How can a binder cover a hydrophobic patch while also satisfying the charges and backbone groups around it? This site on large ribosomal subunit protein uL23 from Caldicellulosiruptor bescii mixes phenylalanines and leucines with glutamates, lysines and open loops, and polar groups that lose their water need new partners.

Target sequence: MLPEEIIKRPIITEKSMSMIPQKKYTFEVDRRANKIEIKKAVEQLFGVEVEKVWTMNVKPKRKRVGRFEGRTKAWKKAIVKLTDRSKTIEFFDSLI

Starting nanobody (VHH): QVQLVETGGGLVQPGGSLRLSCTASGFTSRGDYEHWVRQAPGKGLEWLSGILVLFGMTFYADSVKGRFTISRDNAKNTLYLQMNSLQPDDTAVYFCAKTVYLGINDRKYYWGQGTQVTVSS

All structures and outcomes here are computed, and none is measured. Numbering runs sequentially along each chain and follows no antibody scheme. Residues belong to the nanobody unless marked as the target's. Each variant is built on and compared with the template, the best design so far.

What does R107->W do in CDR3?

Prediction: The edit is strongly deleterious. R107 lies against target K87, despite their like charges, and hydrogen-bonds to the backbone of target F46 and T88. The variant cannot be placed reliably, but tryptophan probably lacks the flexible reach and multiple donors that those bonds require.

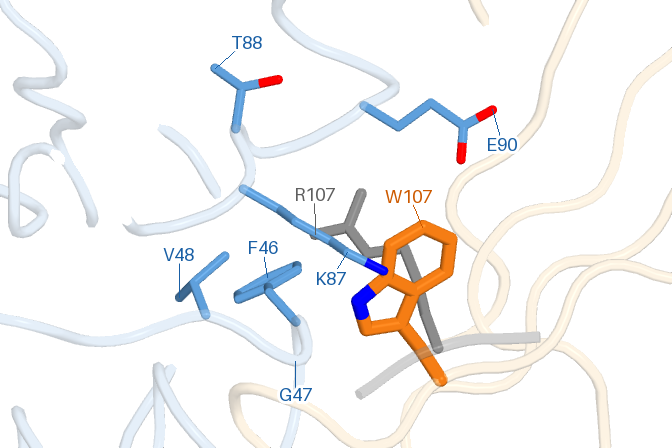
R107->W is overlaid on the template's pose near target F46, K87 and T88, with the old side chain gray, the new one orange and the target blue. Each close-up shows one of several predicted models, with close polar atoms joined by dashes; the text follows the consensus of the predictions, so the two can differ.

How do M57->Y in CDR2 and N105->L and Y109->H in CDR3 fare together?

Prediction: The variant is expected to bind more weakly, and its pose is uncertain. In the template, M57 rests on target P10, Y109 grazes target E90, and N105 hydrogen-bonds to target S86 and the backbone of target G47 and K87. Leucine cannot make side-chain hydrogen bonds, although any of the edits could be responsible.

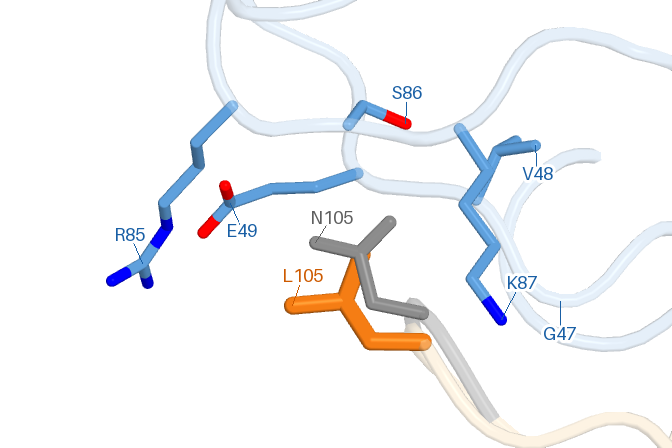
N105->L is shown with target G47, E49, S86 and K87.

What follows from L54->M and F55->V in CDR2, with D106->S in CDR3?

Prediction: These edits are predicted to destabilize the complex greatly. L54 contacts target E4 and L45, F55 spreads across target I7, K8, R9, P10 and F46, and D106 only brushes target G47. Valine may be too small to replace the ring, but combined edits and an unreliable pose leave the cause open.

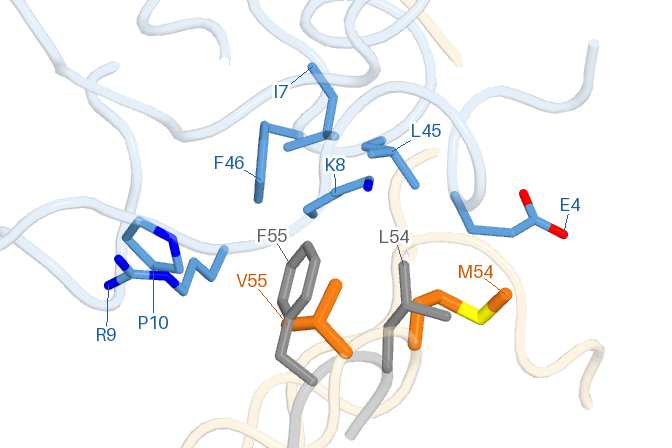
F55->V and L54->M appear with target E4, I7, P10, L45 and F46.

What happens with D106->V alone?

Prediction: The edit is neutral, and the template stays. Either side chain only skims target G47, suggesting that the charge matters little. Elsewhere, Y109 gains packing against target E90 while Y33 loses it.

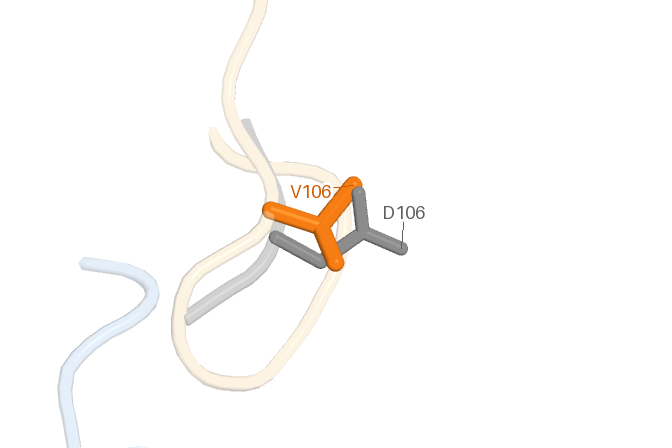
D106->V is shown with no target residue close enough to draw.

What is the effect of S29->F and R30->L in CDR1, with Y109->R in CDR3?

Prediction: The variant is predicted to bind more tightly and becomes the template. Position 29 makes no lasting contact either way. L30 gives up the arginine's salt bridge to target E4 and lightly touches target E4 and L45, while R109 turns a glancing contact with target E90 into a salt bridge. Y33 gains a hydrogen bond to target S94, and R107 loses its bond to the backbone of target F46. The new charge pair may outweigh the old, but no edit is tested alone.

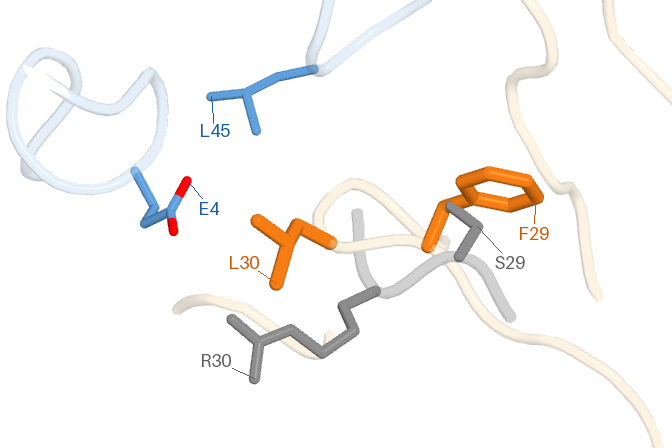
R30->L and S29->F are shown with target E4 and L45.

How does CDR3 respond to I104->F?

Prediction: The change is deleterious. Isoleucine lies against target E43 and E49, whereas phenylalanine meets target V48 and E49. The larger, flat ring may fit this acidic edge less well than a branched chain.

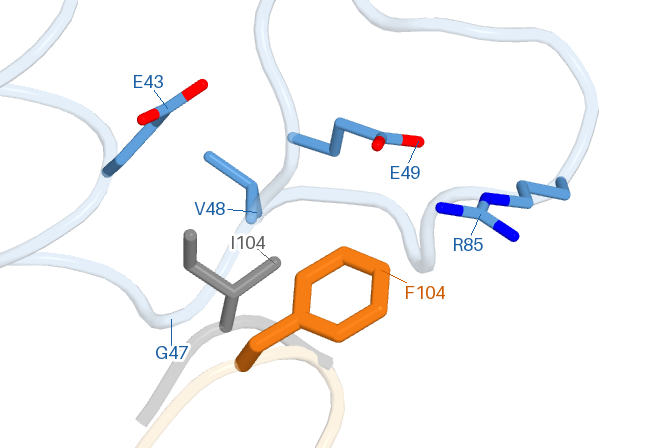
I104->F is shown beside target E43, V48 and E49.

What does D106->V do on this template?

Prediction: Computed binding is about the same, so the edit is set aside. Valine, like aspartate, makes only marginal contact with target G47.

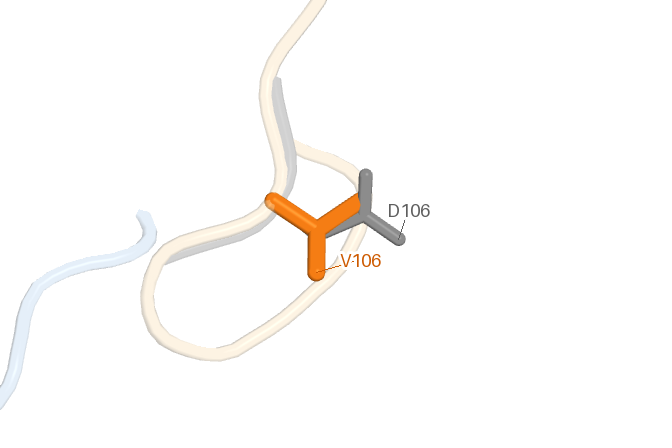
D106->V appears with no target residue in drawing range.

What comes of V53->P in CDR2?

Prediction: The edit is predicted to stabilize the complex and is carried forward. Neither residue contacts the target consistently, so contacts do not explain the gain. Proline restricts the backbone and may help hold neighboring L52, L54 and F55 in their binding arrangement.

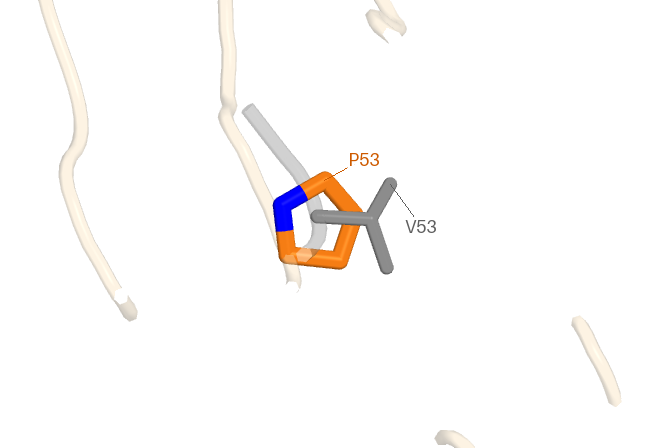
V53->P is shown without target residues, none being near enough.

How does M57->Y fare on its own?

Prediction: Weaker binding is expected. Tyrosine keeps methionine's contact with target P10 and adds target R9, but L54 loses its packing against target L45. The rigid ring may shift CDR2 where flexible methionine adapts.

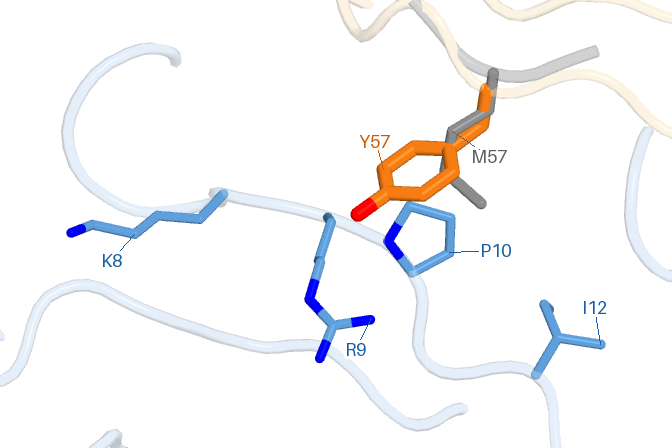
M57->Y is shown near target R9 and P10.

What does I104->P do in CDR3?

Prediction: It is deleterious. Proline retains contact with target E43 but loses target E49, and N105 no longer packs against or hydrogen-bonds to target S86. R107 regains its bond to the backbone of target F46, apparently too little to offset a less suitable loop shape.

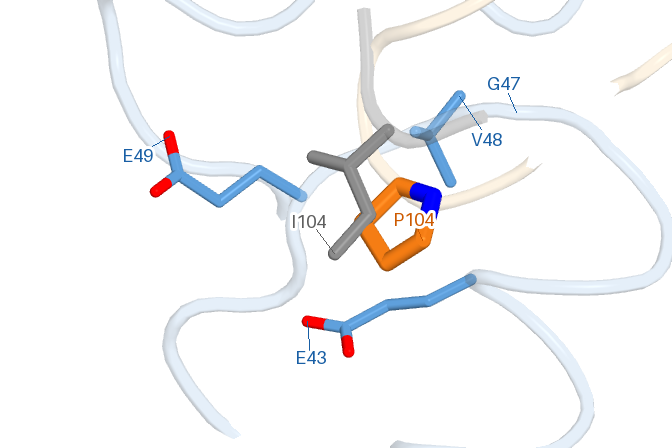
I104->P appears with target E43, G47, V48 and E49.

What is the result of Y33->S in CDR1?

Prediction: The variant is predicted to bind far more weakly. Tyrosine lies against target E90 and F91 and hydrogen-bonds to target S94, while serine keeps only the contact with target F91. Serine also has a hydroxyl, but probably needs the ring's reach to span this helix.

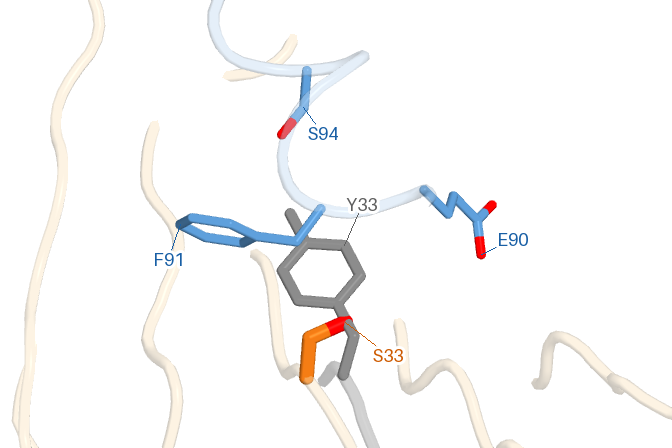
Y33->S is shown with target E90, F91 and S94.

How does L52->W in CDR2 affect the complex?

Prediction: The modelled complex is greatly destabilized. Leucine contacts target F91, and tryptophan reaches target F46, I89, F91 and F92. These wider hydrophobic contacts do not explain the loss, though the bulky indole may crowd a space that leucine already fits.

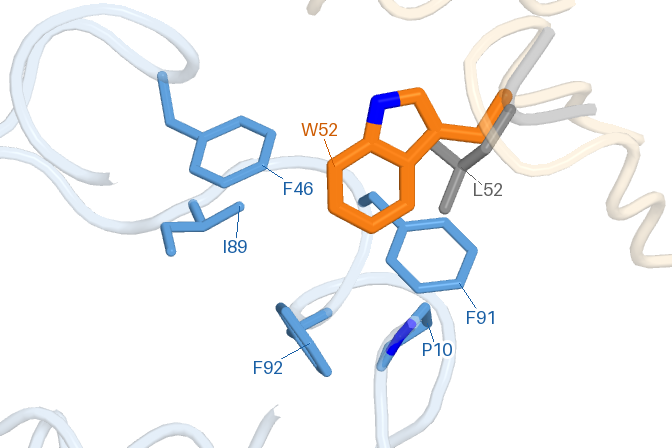
L52->W appears among target F46, I89, F91 and F92.

What happens with L102->P in CDR3?

Prediction: The edit is beneficial and joins the template. Neither side chain has a persistent target contact, but the surrounding loop changes. Y101 gains a hydrogen bond to the backbone of target E90. R107 gains one to target T88, and its charge no longer sits close to that of target K87. N105 loses its hold on target S86. Proline may favor a loop shape that directs these polar groups better overall.

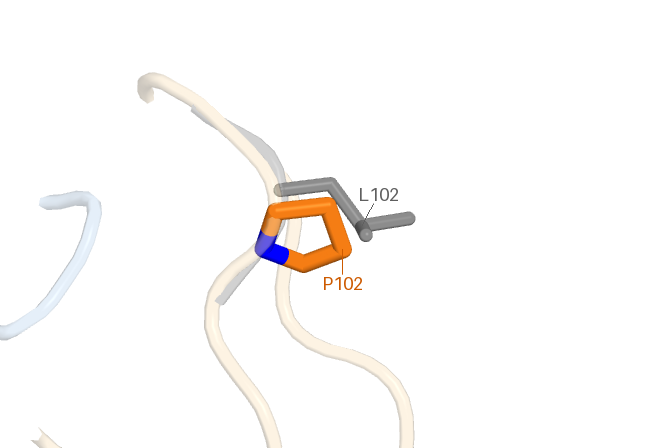
L102->P is shown with no target residue near enough to include.

With P102 in place, what does I104->P do?

Prediction: It is strongly deleterious. I104 now only grazes target G47, V48 and E49, and proline makes no sustained contact. So small a change in contacts hardly accounts for the result. Another backbone constraint may distort the loop beside N105.

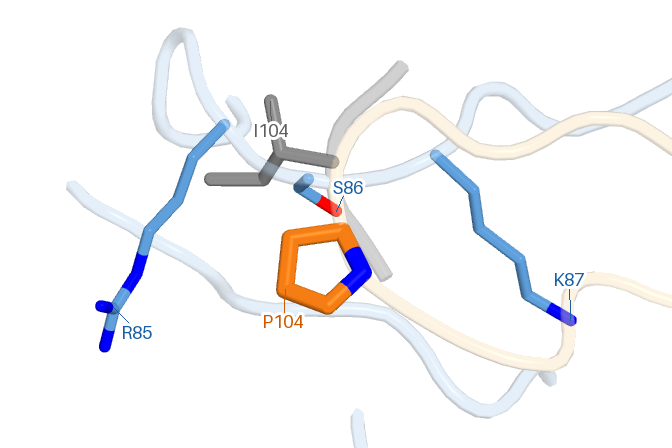
I104->P is shown with target R85, S86 and K87, the template overlaid on the variant's pose.

What do G31->F in CDR1 and Y101->Q and N105->D in CDR3 do together?

Prediction: Much weaker binding is expected, with no dependable pose. In the template, G31 brushes target L45 and F46, and Y101 covers target F46 and G47. N105 hydrogen-bonds to target E49 and the backbone of target G47 and K87. Phenylalanine could crowd the interface, glutamine removes an aromatic surface, and aspartate could repel target E49. Their effects cannot be separated.

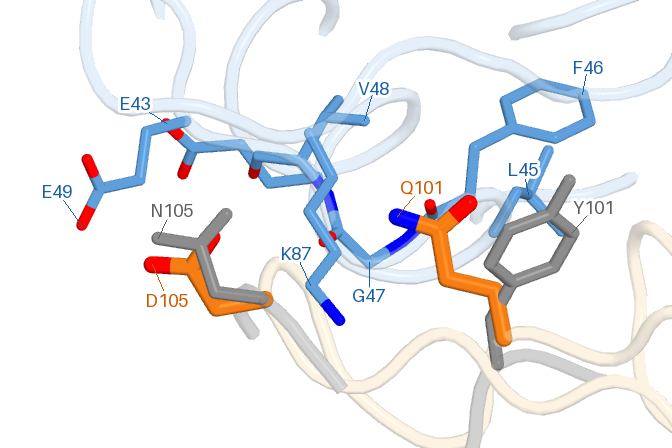
Y101->Q and N105->D are overlaid on the template's pose near target F46, G47, E49 and K87.

How does D106->V fare in the loop containing P102?

Prediction: It is again neutral and is not kept. The faint contact with target G47 persists with either residue.

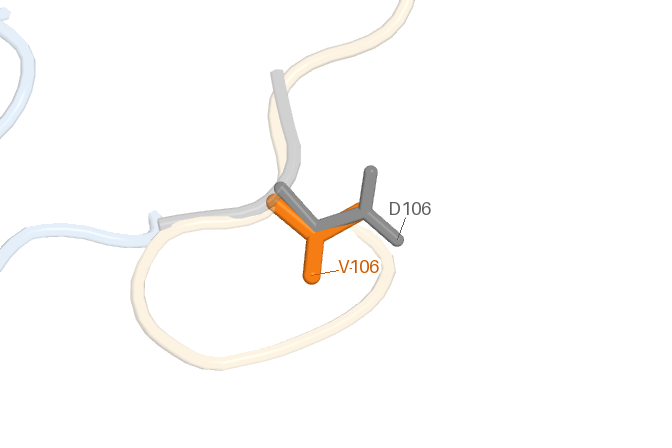
D106->V is shown with the target too distant to draw.

What is the effect of G103->V in CDR3?

Prediction: The edit is predicted to destabilize the complex severely. Glycine scarcely meets target G47, and the variant's placement is uncertain. The loop may need backbone angles or a tight clearance that branched valine cannot accommodate.

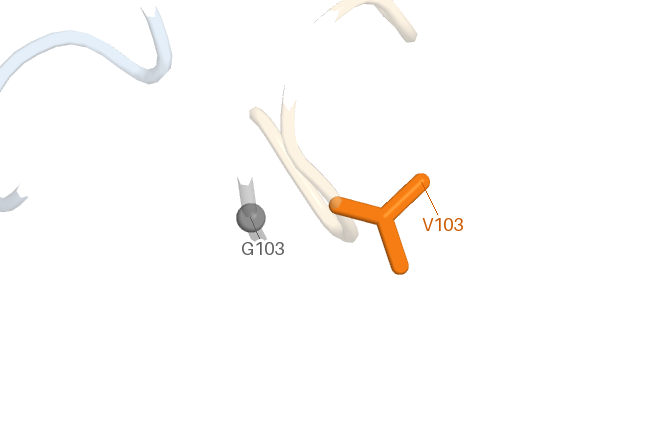
G103->V appears without any target residue close enough to show.

What follows from Y33->M in CDR1, with I104->Y and D106->V in CDR3?

Prediction: The combination is strongly deleterious. M33 keeps contact with target F91 but loses target E90 and S94, including the hydrogen bond. Y104 gains packing and a hydrogen bond with target E49, and V106 skims target G47 and K87. Framework W47 loses target S94 and L95, and R107 loses a hydrogen bond to target T88. Since D106->V alone is neutral, suspicion falls on positions 33 and 104.

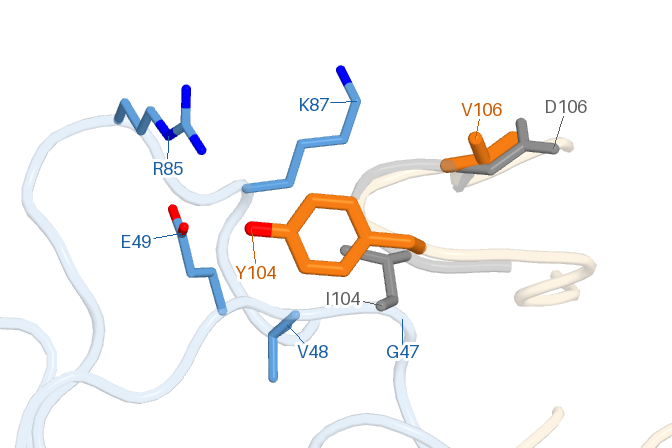
I104->Y and D106->V are shown with target G47, E49 and K87.

The best design overall carries S29->F, R30->L, V53->P, L102->P and Y109->R. It is predicted to bind far more tightly than the start, with moderate confidence in the modelled interface.

Final sequence: QVQLVETGGGLVQPGGSLRLSCTASGFTFLGDYEHWVRQAPGKGLEWLSGILPLFGMTFYADSVKGRFTISRDNAKNTLYLQMNSLQPDDTAVYFCAKTVYPGINDRKRYWGQGTQVTVSS

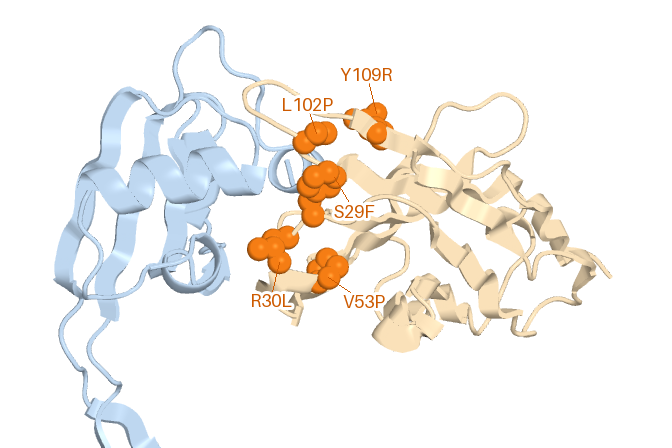
The final complex shows the target in pale blue and the nanobody in pale orange, with side chains that differ from the start as orange spheres.

Against this target, the predictions favor hydrophobic side chains of fitting size. Y33, W47, L52 and F59 cover the target helix around F91, S94 and L95, with Y33 supplying both a ring and a hydrogen bond. L54 meets target L45, aromatic F55 and flexible M57 meet the target strand around P10, and Y101 covers target F46 and G47.

Around that patch, they favor polar partners: a neutral amide at 105 for target E49 and nearby backbone, arginine at 107 for target T88, and T99 and R109 for target E90. Prolines at 53 and 102 appear to help indirectly, while position 106 accepts aspartate or valine.

The predictions argue against shrinking Y33, replacing G103 with valine, putting proline at 104, or introducing large aromatics at 52, 57, 104 or 107, even where a ring touches more of the target.